# Exploring a minibinder for gamma-glutamylcyclotransferase

The target is a gamma-glutamylcyclotransferase from Spartinivicinus, or possibly one domain of it. Its binding site spans helices, strands and loops, with a mix of hydrophobic and charged side chains.

Target sequence: MSVPRLQQRIGEANLVDIVKLTSYQLRFHKRGMDGSGKCDAYYTGNSTDFVWGTIYQLGASHKHQLDKIEGLGKGYLDKIVRVISPQGKKYDAVMYYAICIDGSLIPFDWYKMHVVYGARSAGLPSDYLQMIESVRTIKDANIYRTHQELLIYN

Starting binder sequence: SEEEELRELIEELVEDLKELAEELEEDEEPAAQSRARSATAIKGWAASEAEYMESEESLRELYEIGKDLLKDLAAGDDSDEEVEIIAFPNPFN

A model of the two together, with the target as the first chain:
Amino acid sequence: MSVPRLQQRIGEANLVDIVKLTSYQLRFHKRGMDGSGKCDAYYTGNSTDFVWGTIYQLGASHKHQLDKIEGLGKGYLDKIVRVISPQGKKYDAVMYYAICIDGSLIPFDWYKMHVVYGARSAGLPSDYLQMIESVRTIKDANIYRTHQELLIYN
Amino acid sequence: SEEEELRELIEELVEDLKELAEELEEDEEPAAQSRARSATAIKGWAASEAEYMESEESLRELYEIGKDLLKDLAAGDDSDEEVEIIAFPNPFN
Repeated sequence: MSVPRLQQRIGEANLVDIVKLTSYQLRFHKRGMDGSGKCDAYYTGNSTDFVWGTIYQLGASHKHQLDKIEGLGKGYLDKIVRVISPQGKKYDAVMYYAICIDGSLIPFDWYKMHVVYGARSAGLPSDYLQMIESVRTIKDANIYRTHQELLIYN
Repeated sequence: SEEEELRELIEELVEDLKELAEELEEDEEPAAQSRARSATAIKGWAASEAEYMESEESLRELYEIGKDLLKDLAAGDDSDEEVEIIAFPNPFN
């Protein structure tokens, strides 16, 4: 999650920590309304798999707002997961997870840019960032959408 | 057309969100200021999304989400419990 993008959706962002979730793998297989692949933390059960992420502190009204924008119940659900910071601090946090999955989907290039910006600005490990940067993308035929999505980084 | 009607409804929604944000900004309470920022964010999100949606289904969903959010913000329930949310990975559609 990039801080500017979260602010664009709910009007504020209070970043608490970076955290690691084990037994999950980062996938871009959630079906988006635009036909592209969106992010998912996919449960694999393999203890060597992991996803890095960020946690934010939100009021219930902001969580409710984000739920509607993210399509809770229509492509994502949420659940509580135990996560651990690099310093060993543990959190019980709410996580969205995909319920509309299609392994053939490929993310748009501008969508990956949001993921890359969020990972880099949060200071996630560089090898994890390199893995994200290696994800295959497709160009969005709607060039206006590409321009509009990336304006928040100017 | 159905698309044109939906776009007009979304324009009305955007104007309603602008008016709500302006009304909330006049209230000095921190909770009202937070709701004003939310209304402004939703206004921008709805306007931006509508610019590149091309299907009636997508526009209808956008309108319904925006109307629900406007209704929630206008109701003004400030009983907040703090919730930590993990953005793993970026969770946006």

In this 93-residue binder, helices 2 and 3 lie against target residues including Ile10, Gln65, Lys68 and Ile69, while the C-terminal tail reaches toward target Leu6, Leu66 and Glu70. Nothing here is measured in a lab: the structures are modelled, and each effect is called from computation. Every swap is made in the binder, and each variant is built on and compared with the current lead, initially the starting design.

## Variant 1

Pro91, in the tail, rests on target Met1 and Tyr96. What does Pro91 to Ile do?

Prediction: The swap is predicted to be tolerated, and the current lead stays. Ile91 keeps Met1 but leaves Tyr96, and binder Pro89 loses target Ala41. The proline ring seems dispensable at this stage.

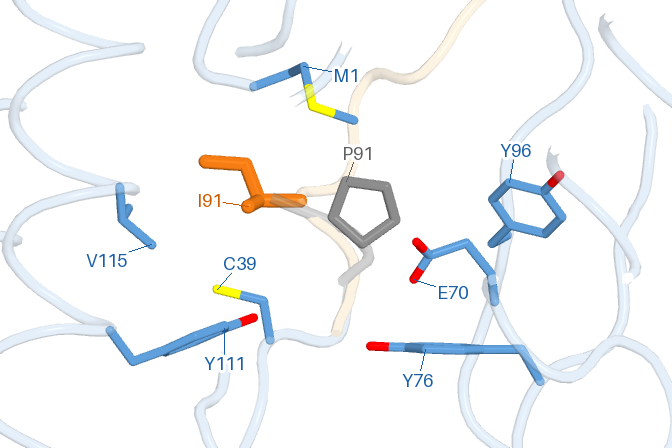
Pro91 to Ile, with the old side chain gray, the new one orange, and target residues including Met1 and Tyr96 blue. Each close-up shows one of several predicted models, with close polar atoms joined by dashes; a bond that most other predictions lack is treated as absent in the text.

## Variant 2

Loop residue Glu81 grazes target Gly59 and Ala60, and tail residue Pro89 lies against target Ala41. How do Glu81 to Lys and Pro89 to Leu fare together?

Prediction: Computed binding goes down sharply, and the pair is dropped. The model cannot place this binder reliably, so neither the charge reversal nor the loss of proline's rigidity can be singled out.

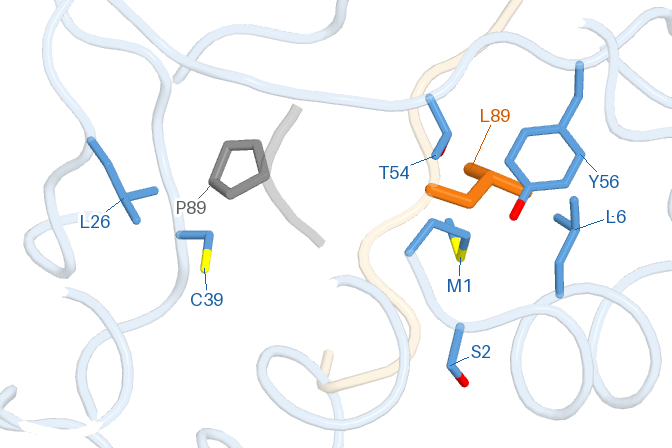
Pro89 to Leu, laid onto the earlier pose near target Met1, Leu6 and Cys39.

## Variant 3

In helix 2, Ala41 touches target Ile10 and Glu51 touches target Tyr144. What follows from Ala41 to Val with Glu51 to Asp?

Prediction: Predicted affinity is lower, so neither is kept. No dependable pose emerges. Valine and aspartate both favor helices less than the residues they replace, which may contribute.

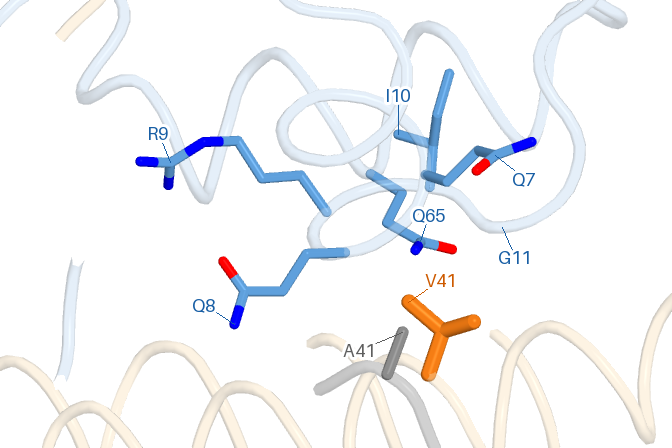
Ala41 to Val, near target Ile10 and Gln65.

## Variant 4

Ser48 in helix 2 brushes target Gln148, while loop residue Ser79 has no consistent partner. What about Ser48 to Thr with Ser79 to Asp?

Prediction: The pair is predicted to boost binding and becomes the current lead. Neither new side chain holds a steady target contact, but binder Asp80 gains a hydrogen bond to the backbone of target Ala60. The benefit may be indirect, through the loop's positioning.

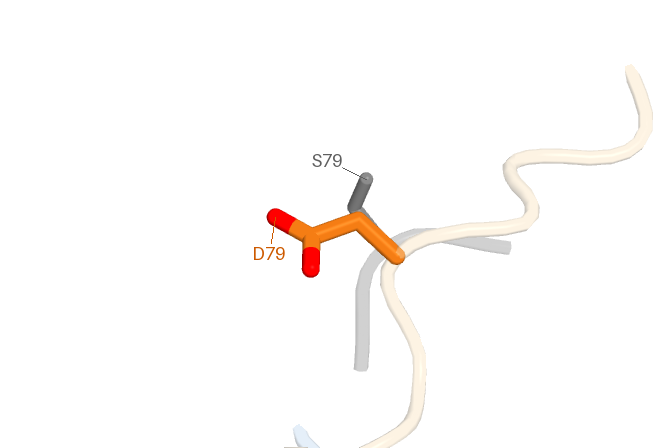
Ser79 to Asp, with no target residue close enough to draw.

## Variant 5

In the current lead, Glu82 in the binder's strand only skims target Leu58 and Gly59, and terminal Asn93 skims target Arg5. How does binding respond to Glu82 to Arg and Asn93 to Gln?

Prediction: Computed binding goes down, and both are discarded. Arg82 lies along target residues 57 to 59 and hydrogen-bonds to the Gln57 backbone. Gln93 bonds to target Lys30 and, through its backbone, to Arg5, Arg9 and Glu70. Binder Asp72 loses its bond to target His64, but the contacts do not clearly explain the decline.

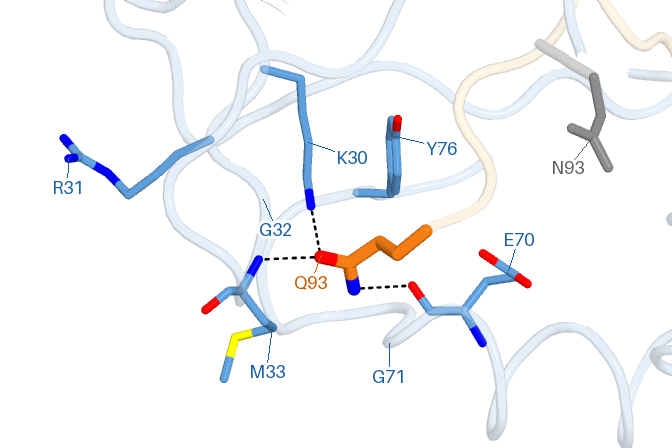
Asn93 to Gln, with the old binder laid onto the new pose near target Lys30 and Glu70.

## Variant 6

Glu61 in helix 3 forms a salt bridge with target Lys74, and tail residue Phe88 has no settled contact. What is the effect of Glu61 to Met plus Phe88 to Tyr?

Prediction: The combination is predicted to diminish binding and is set aside. Met61 only packs against Lys74. Tyr88 nestles among target Cys39, Asp40, Ala41, Val51 and Met95 and bonds to the Tyr96 backbone. Losing the charge pair may outweigh this, or the hydroxyl may suit the site poorly.

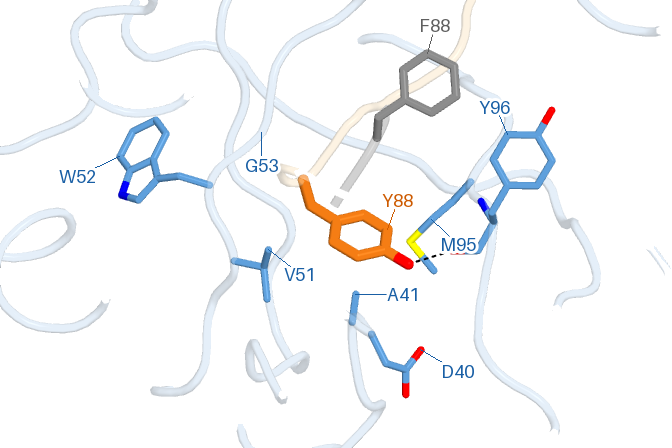
Phe88 to Tyr, beside target Val51, Met95 and Tyr96.

## Variant 7

Arg37 in helix 2 lies on target Gly11 and pairs with target Glu12. Tail residue Phe92 now only grazes target Met1 and Tyr111. Where do Arg37 to Gln and Phe92 to Tyr lead?

Prediction: Predicted affinity is much lower, and the current lead stands. The binder's placement becomes uncertain. Glutamine cannot form the salt bridge, and tyrosine adds polarity near target leucines, so either could be responsible.

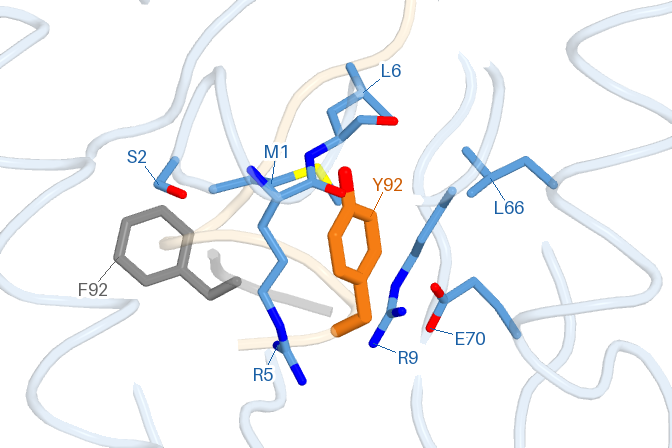
Phe92 to Tyr, laid onto the earlier pose near target Leu6, Arg9 and Leu66.

## Variant 8

Glu51 packs against and hydrogen-bonds to target Tyr144, while Glu84 in the strand just reaches target Tyr56 and Gln57. What happens with Glu51 to Gly and Glu84 to Lys?

Prediction: This pair is predicted to be advantageous and is carried forward. Gly51 nearly lets go of Tyr144. Lys84 lies across target Ile55, Gln57, Tyr91 and Ala93, hydrogen-bonds to Gln57, and pairs backbone to backbone with Val94. Elsewhere, binder Ser34 bonds to target His62, and the Pro91 backbone to target Tyr76. Lysine's long hydrocarbon stem may help seat the strand, though the swaps are not tested separately.

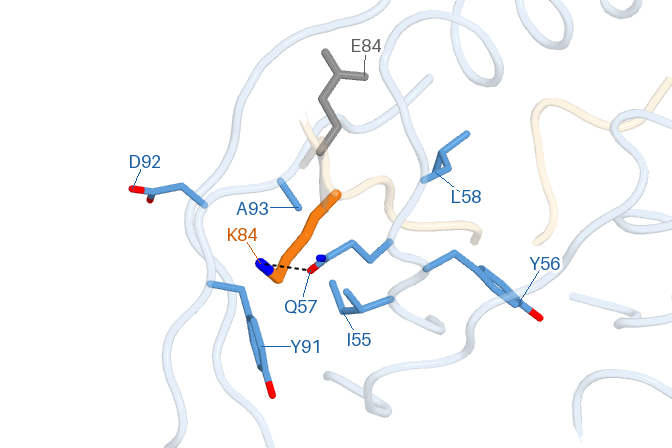
Glu84 to Lys, among target Ile55, Gln57, Tyr91 and Ala93.

## Variant 9

Loop residue Asp80 touches target Gly59 and hydrogen-bonds to Ala60 and Ser61. Strand residue Val83 pairs with the target Leu58 backbone and packs against Leu58 and Lys63. What comes of Asp80 to Tyr and Val83 to Phe?

Prediction: The swaps are predicted to be damaging and are not retained. Tyr80 has no stable partner. Phe83 keeps the backbone pairing but trades Leu58 packing for Ala60. Both rings may be too bulky for where the strand begins.

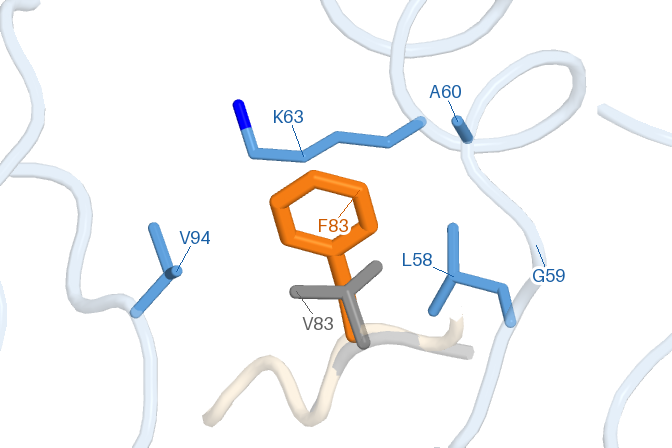
Val83 to Phe, near target Leu58, Ala60 and Lys63.

## Variant 10

Glu82 now packs against and hydrogen-bonds to target Gln57. How does Glu82 to Asn compare?

Prediction: Predicted affinity is about the same, so glutamate stays. Asn82 keeps the packing without the hydrogen bond, and binder Asn90 picks up target Cys39 and Asp40. A negative charge appears unnecessary here.

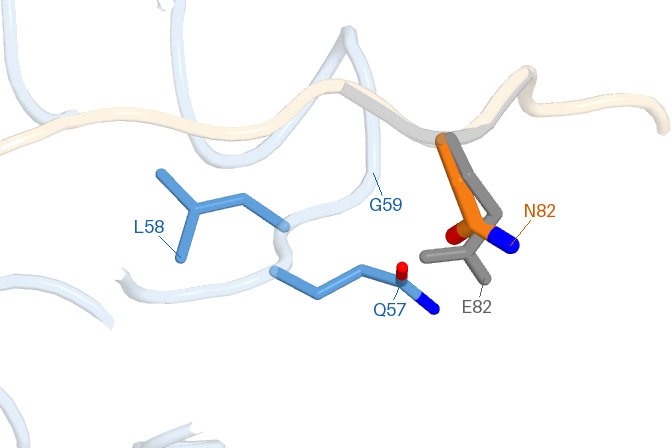
Glu82 to Asn, beside target Gln57.

## Variant 11

Glu29 sits in a loop with no lasting target contact. What does Glu29 to Ser bring?

Prediction: Computed binding goes up, making this the current lead. Ser29 finds no partner either, and the bonds from binder Ser34 and Pro91 to target His62 and Tyr76 disappear. The contacts do not explain the gain.

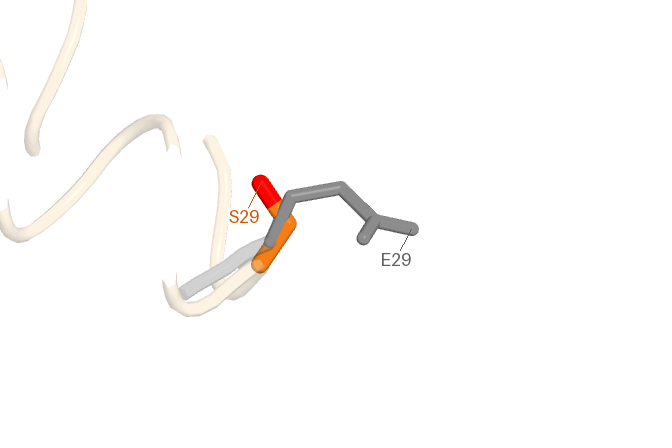
Glu29 to Ser, with no target residue near enough to show.

## Variant 12

Thr48 in helix 2 lightly touches target Gln148. What is expected of Thr48 to Glu?

Prediction: The swap is predicted to diminish binding greatly, and threonine stays. Glu48 merely brushes target Gln8 and Gln148, while binder Tyr52 loses its packing and hydrogen bond with target Glu149. Binder Glu49 is already near Glu149, so another acid may add repulsion that neutral serine and threonine avoid.

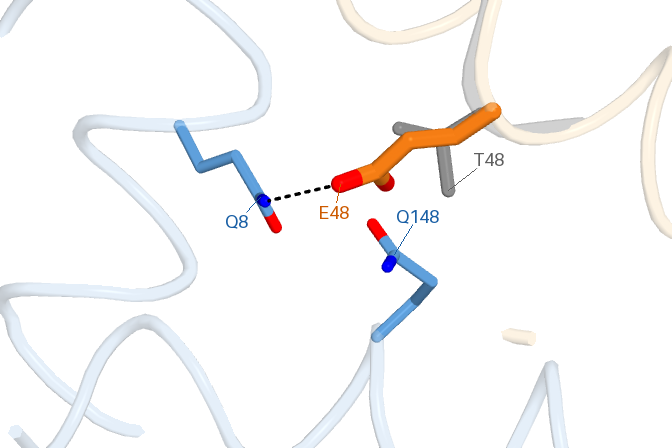
Thr48 to Glu, near target Gln8 and Gln148.

## Variant 13

Asp72 in helix 3 forms a salt bridge with target Lys68. Phe88 now sits among target Leu21, Ala41, Val51, Trp52, Gly53 and Met95. How do Asp72 to Tyr and Phe88 to Leu play out?

Prediction: Computed binding falls steeply, and neither is adopted. Tyr72 exchanges the salt bridge for packing on target Ser61 and His64, and Leu88 no longer reaches Trp52. Binder Ser38 gains a bond to target Gln65, but Asp80 and Val83 lose contacts. The damage may spread to the start of the strand.

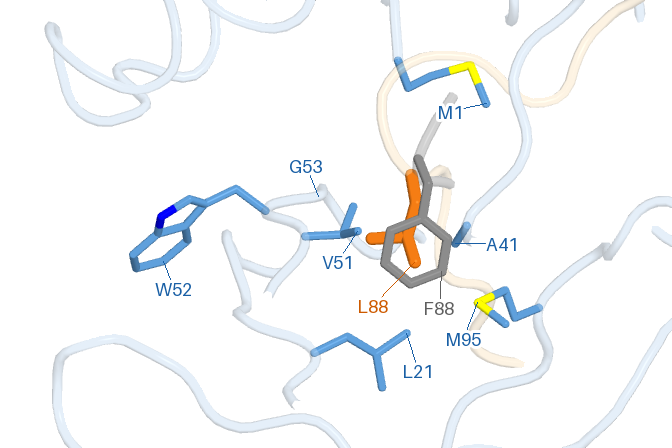
Phe88 to Leu, among target Leu21, Val51, Trp52 and Met95.

## Variant 14

Glu82 rests on target Gln57, and Val83 on target Leu58 and Lys63. What results from Glu82 to Arg with Val83 to Ile?

Prediction: The pair is predicted to be severely damaging and is left behind. Arg82 forms a salt bridge with target Glu12 while binder Arg37 loses its own, suggesting competition. Ile83, like Phe83 earlier, keeps the backbone pairing but moves its packing from Leu58 to Ala60. Binder Lys84 also stops packing on Gln57. Either swap could be the cause.

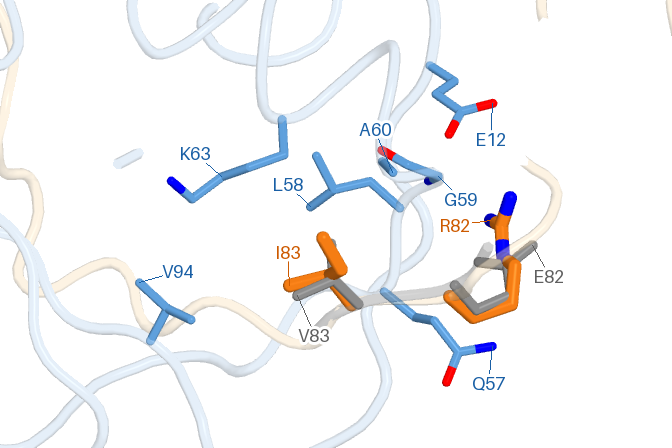
Val83 to Ile and Glu82 to Arg, near target Glu12, Gln57 and Leu58.

## Variant 15

Strand residue Ala87 touches target Met1 and Tyr56 and pairs with the Thr54 backbone. Phe92 now packs among target Arg5, Leu6, Arg9 and Leu66, its backbone bonded to Tyr111. What do Ala87 to Arg and Phe92 to Leu do?

Prediction: Predicted affinity is lower, so the current lead holds. Arg87 keeps Thr54 and Tyr56 but loses Met1, and Leu92 touches only target Pro4. The pose shifts, with binder Arg37 leaving target Glu12 for Ala13. Crowding at 87 or loss of the ring at 92 could unseat the tail.

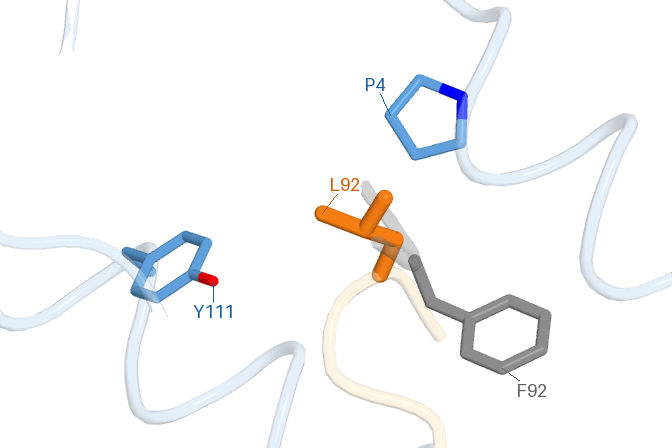
Phe92 to Leu, with the old binder laid onto the new pose near target Pro4 and Tyr111.

## Variant 16

Ala87 still lies against target Met1 and Tyr56 and pairs with Thr54. What does Ala87 to Phe do alone?

Prediction: Computed binding drops a long way, and alanine stays. Phe87 settles among target Val19, Leu21, Gly53, Ile55, Val83 and Met95, pairing with Val94 instead. The pose moves, and binder Ile42 and Asp80 lose target Gln65 and Gly59. The ring probably cannot fit alanine's space and pulls the strand out of position.

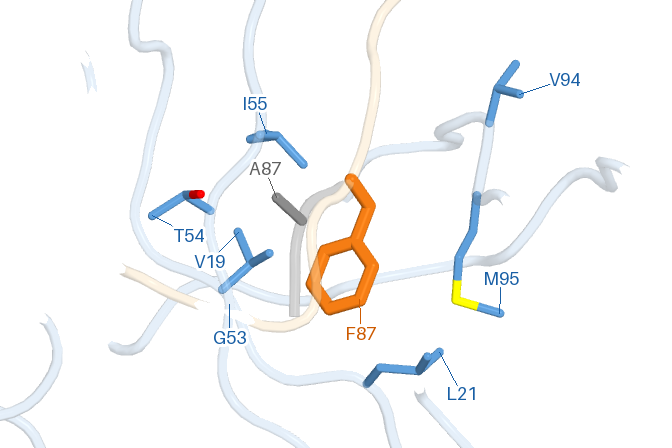
Ala87 to Phe, among target Leu21, Ile55, Val94 and Met95.

## What the target favors

The best design is variant 11, carrying Glu29 to Ser, Ser48 to Thr, Glu51 to Gly, Ser79 to Asp and Glu84 to Lys. Its predicted affinity is much higher than the starting design's, and its interface is modelled with confidence.

Final binder sequence: SEEEELRELIEELVEDLKELAEELEEDESPAAQSRARSATAIKGWAATEAGYMESEESLRELYEIGKDLLKDLAAGDDDDEEVKIIAFPNPFN

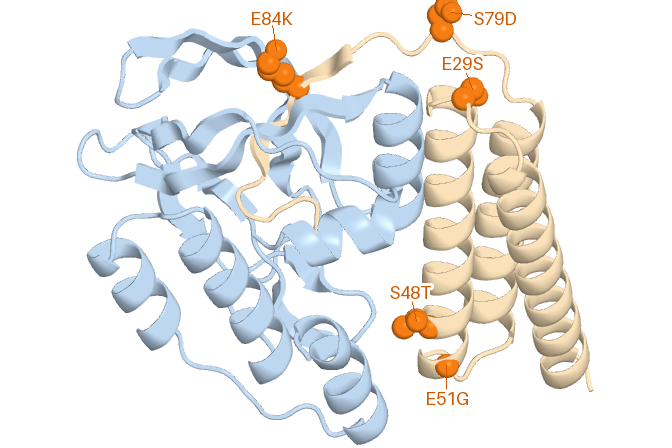
The final complex, with the target pale blue, the binder pale orange, and side chains that differ from the start as orange spheres.

The predictions favor a binder strand, residues 83 to 87, that pairs with the target backbone at Thr54, Tyr56, Leu58 and Val94. It has compact side chains at 83 and 87, lysine at 84 and isoleucines at 85 and 86. Asp80 hydrogen-bonds to target Ser61 just ahead of it, and Phe88 and Phe92 occupy largely hydrophobic sites beyond it.

On the helices, binder Ala41, Ile42, Trp45 and Leu69 cover target Ile10, Gln65 and Ile69, and Tyr52 meets target Glu149. The favored charges are complementary: binder Arg37 with target Glu12, Glu61 with Lys74, and Asp72 with Lys68. Position 82 accepts glutamate or asparagine.

The clearest swaps to avoid are glutamate at 48 and phenylalanine at 87, each predicted to be very damaging alone. Paired swaps also argue, less firmly, against arginine at 82, larger residues at 83, replacing either tail phenylalanine, and breaking the salt bridges.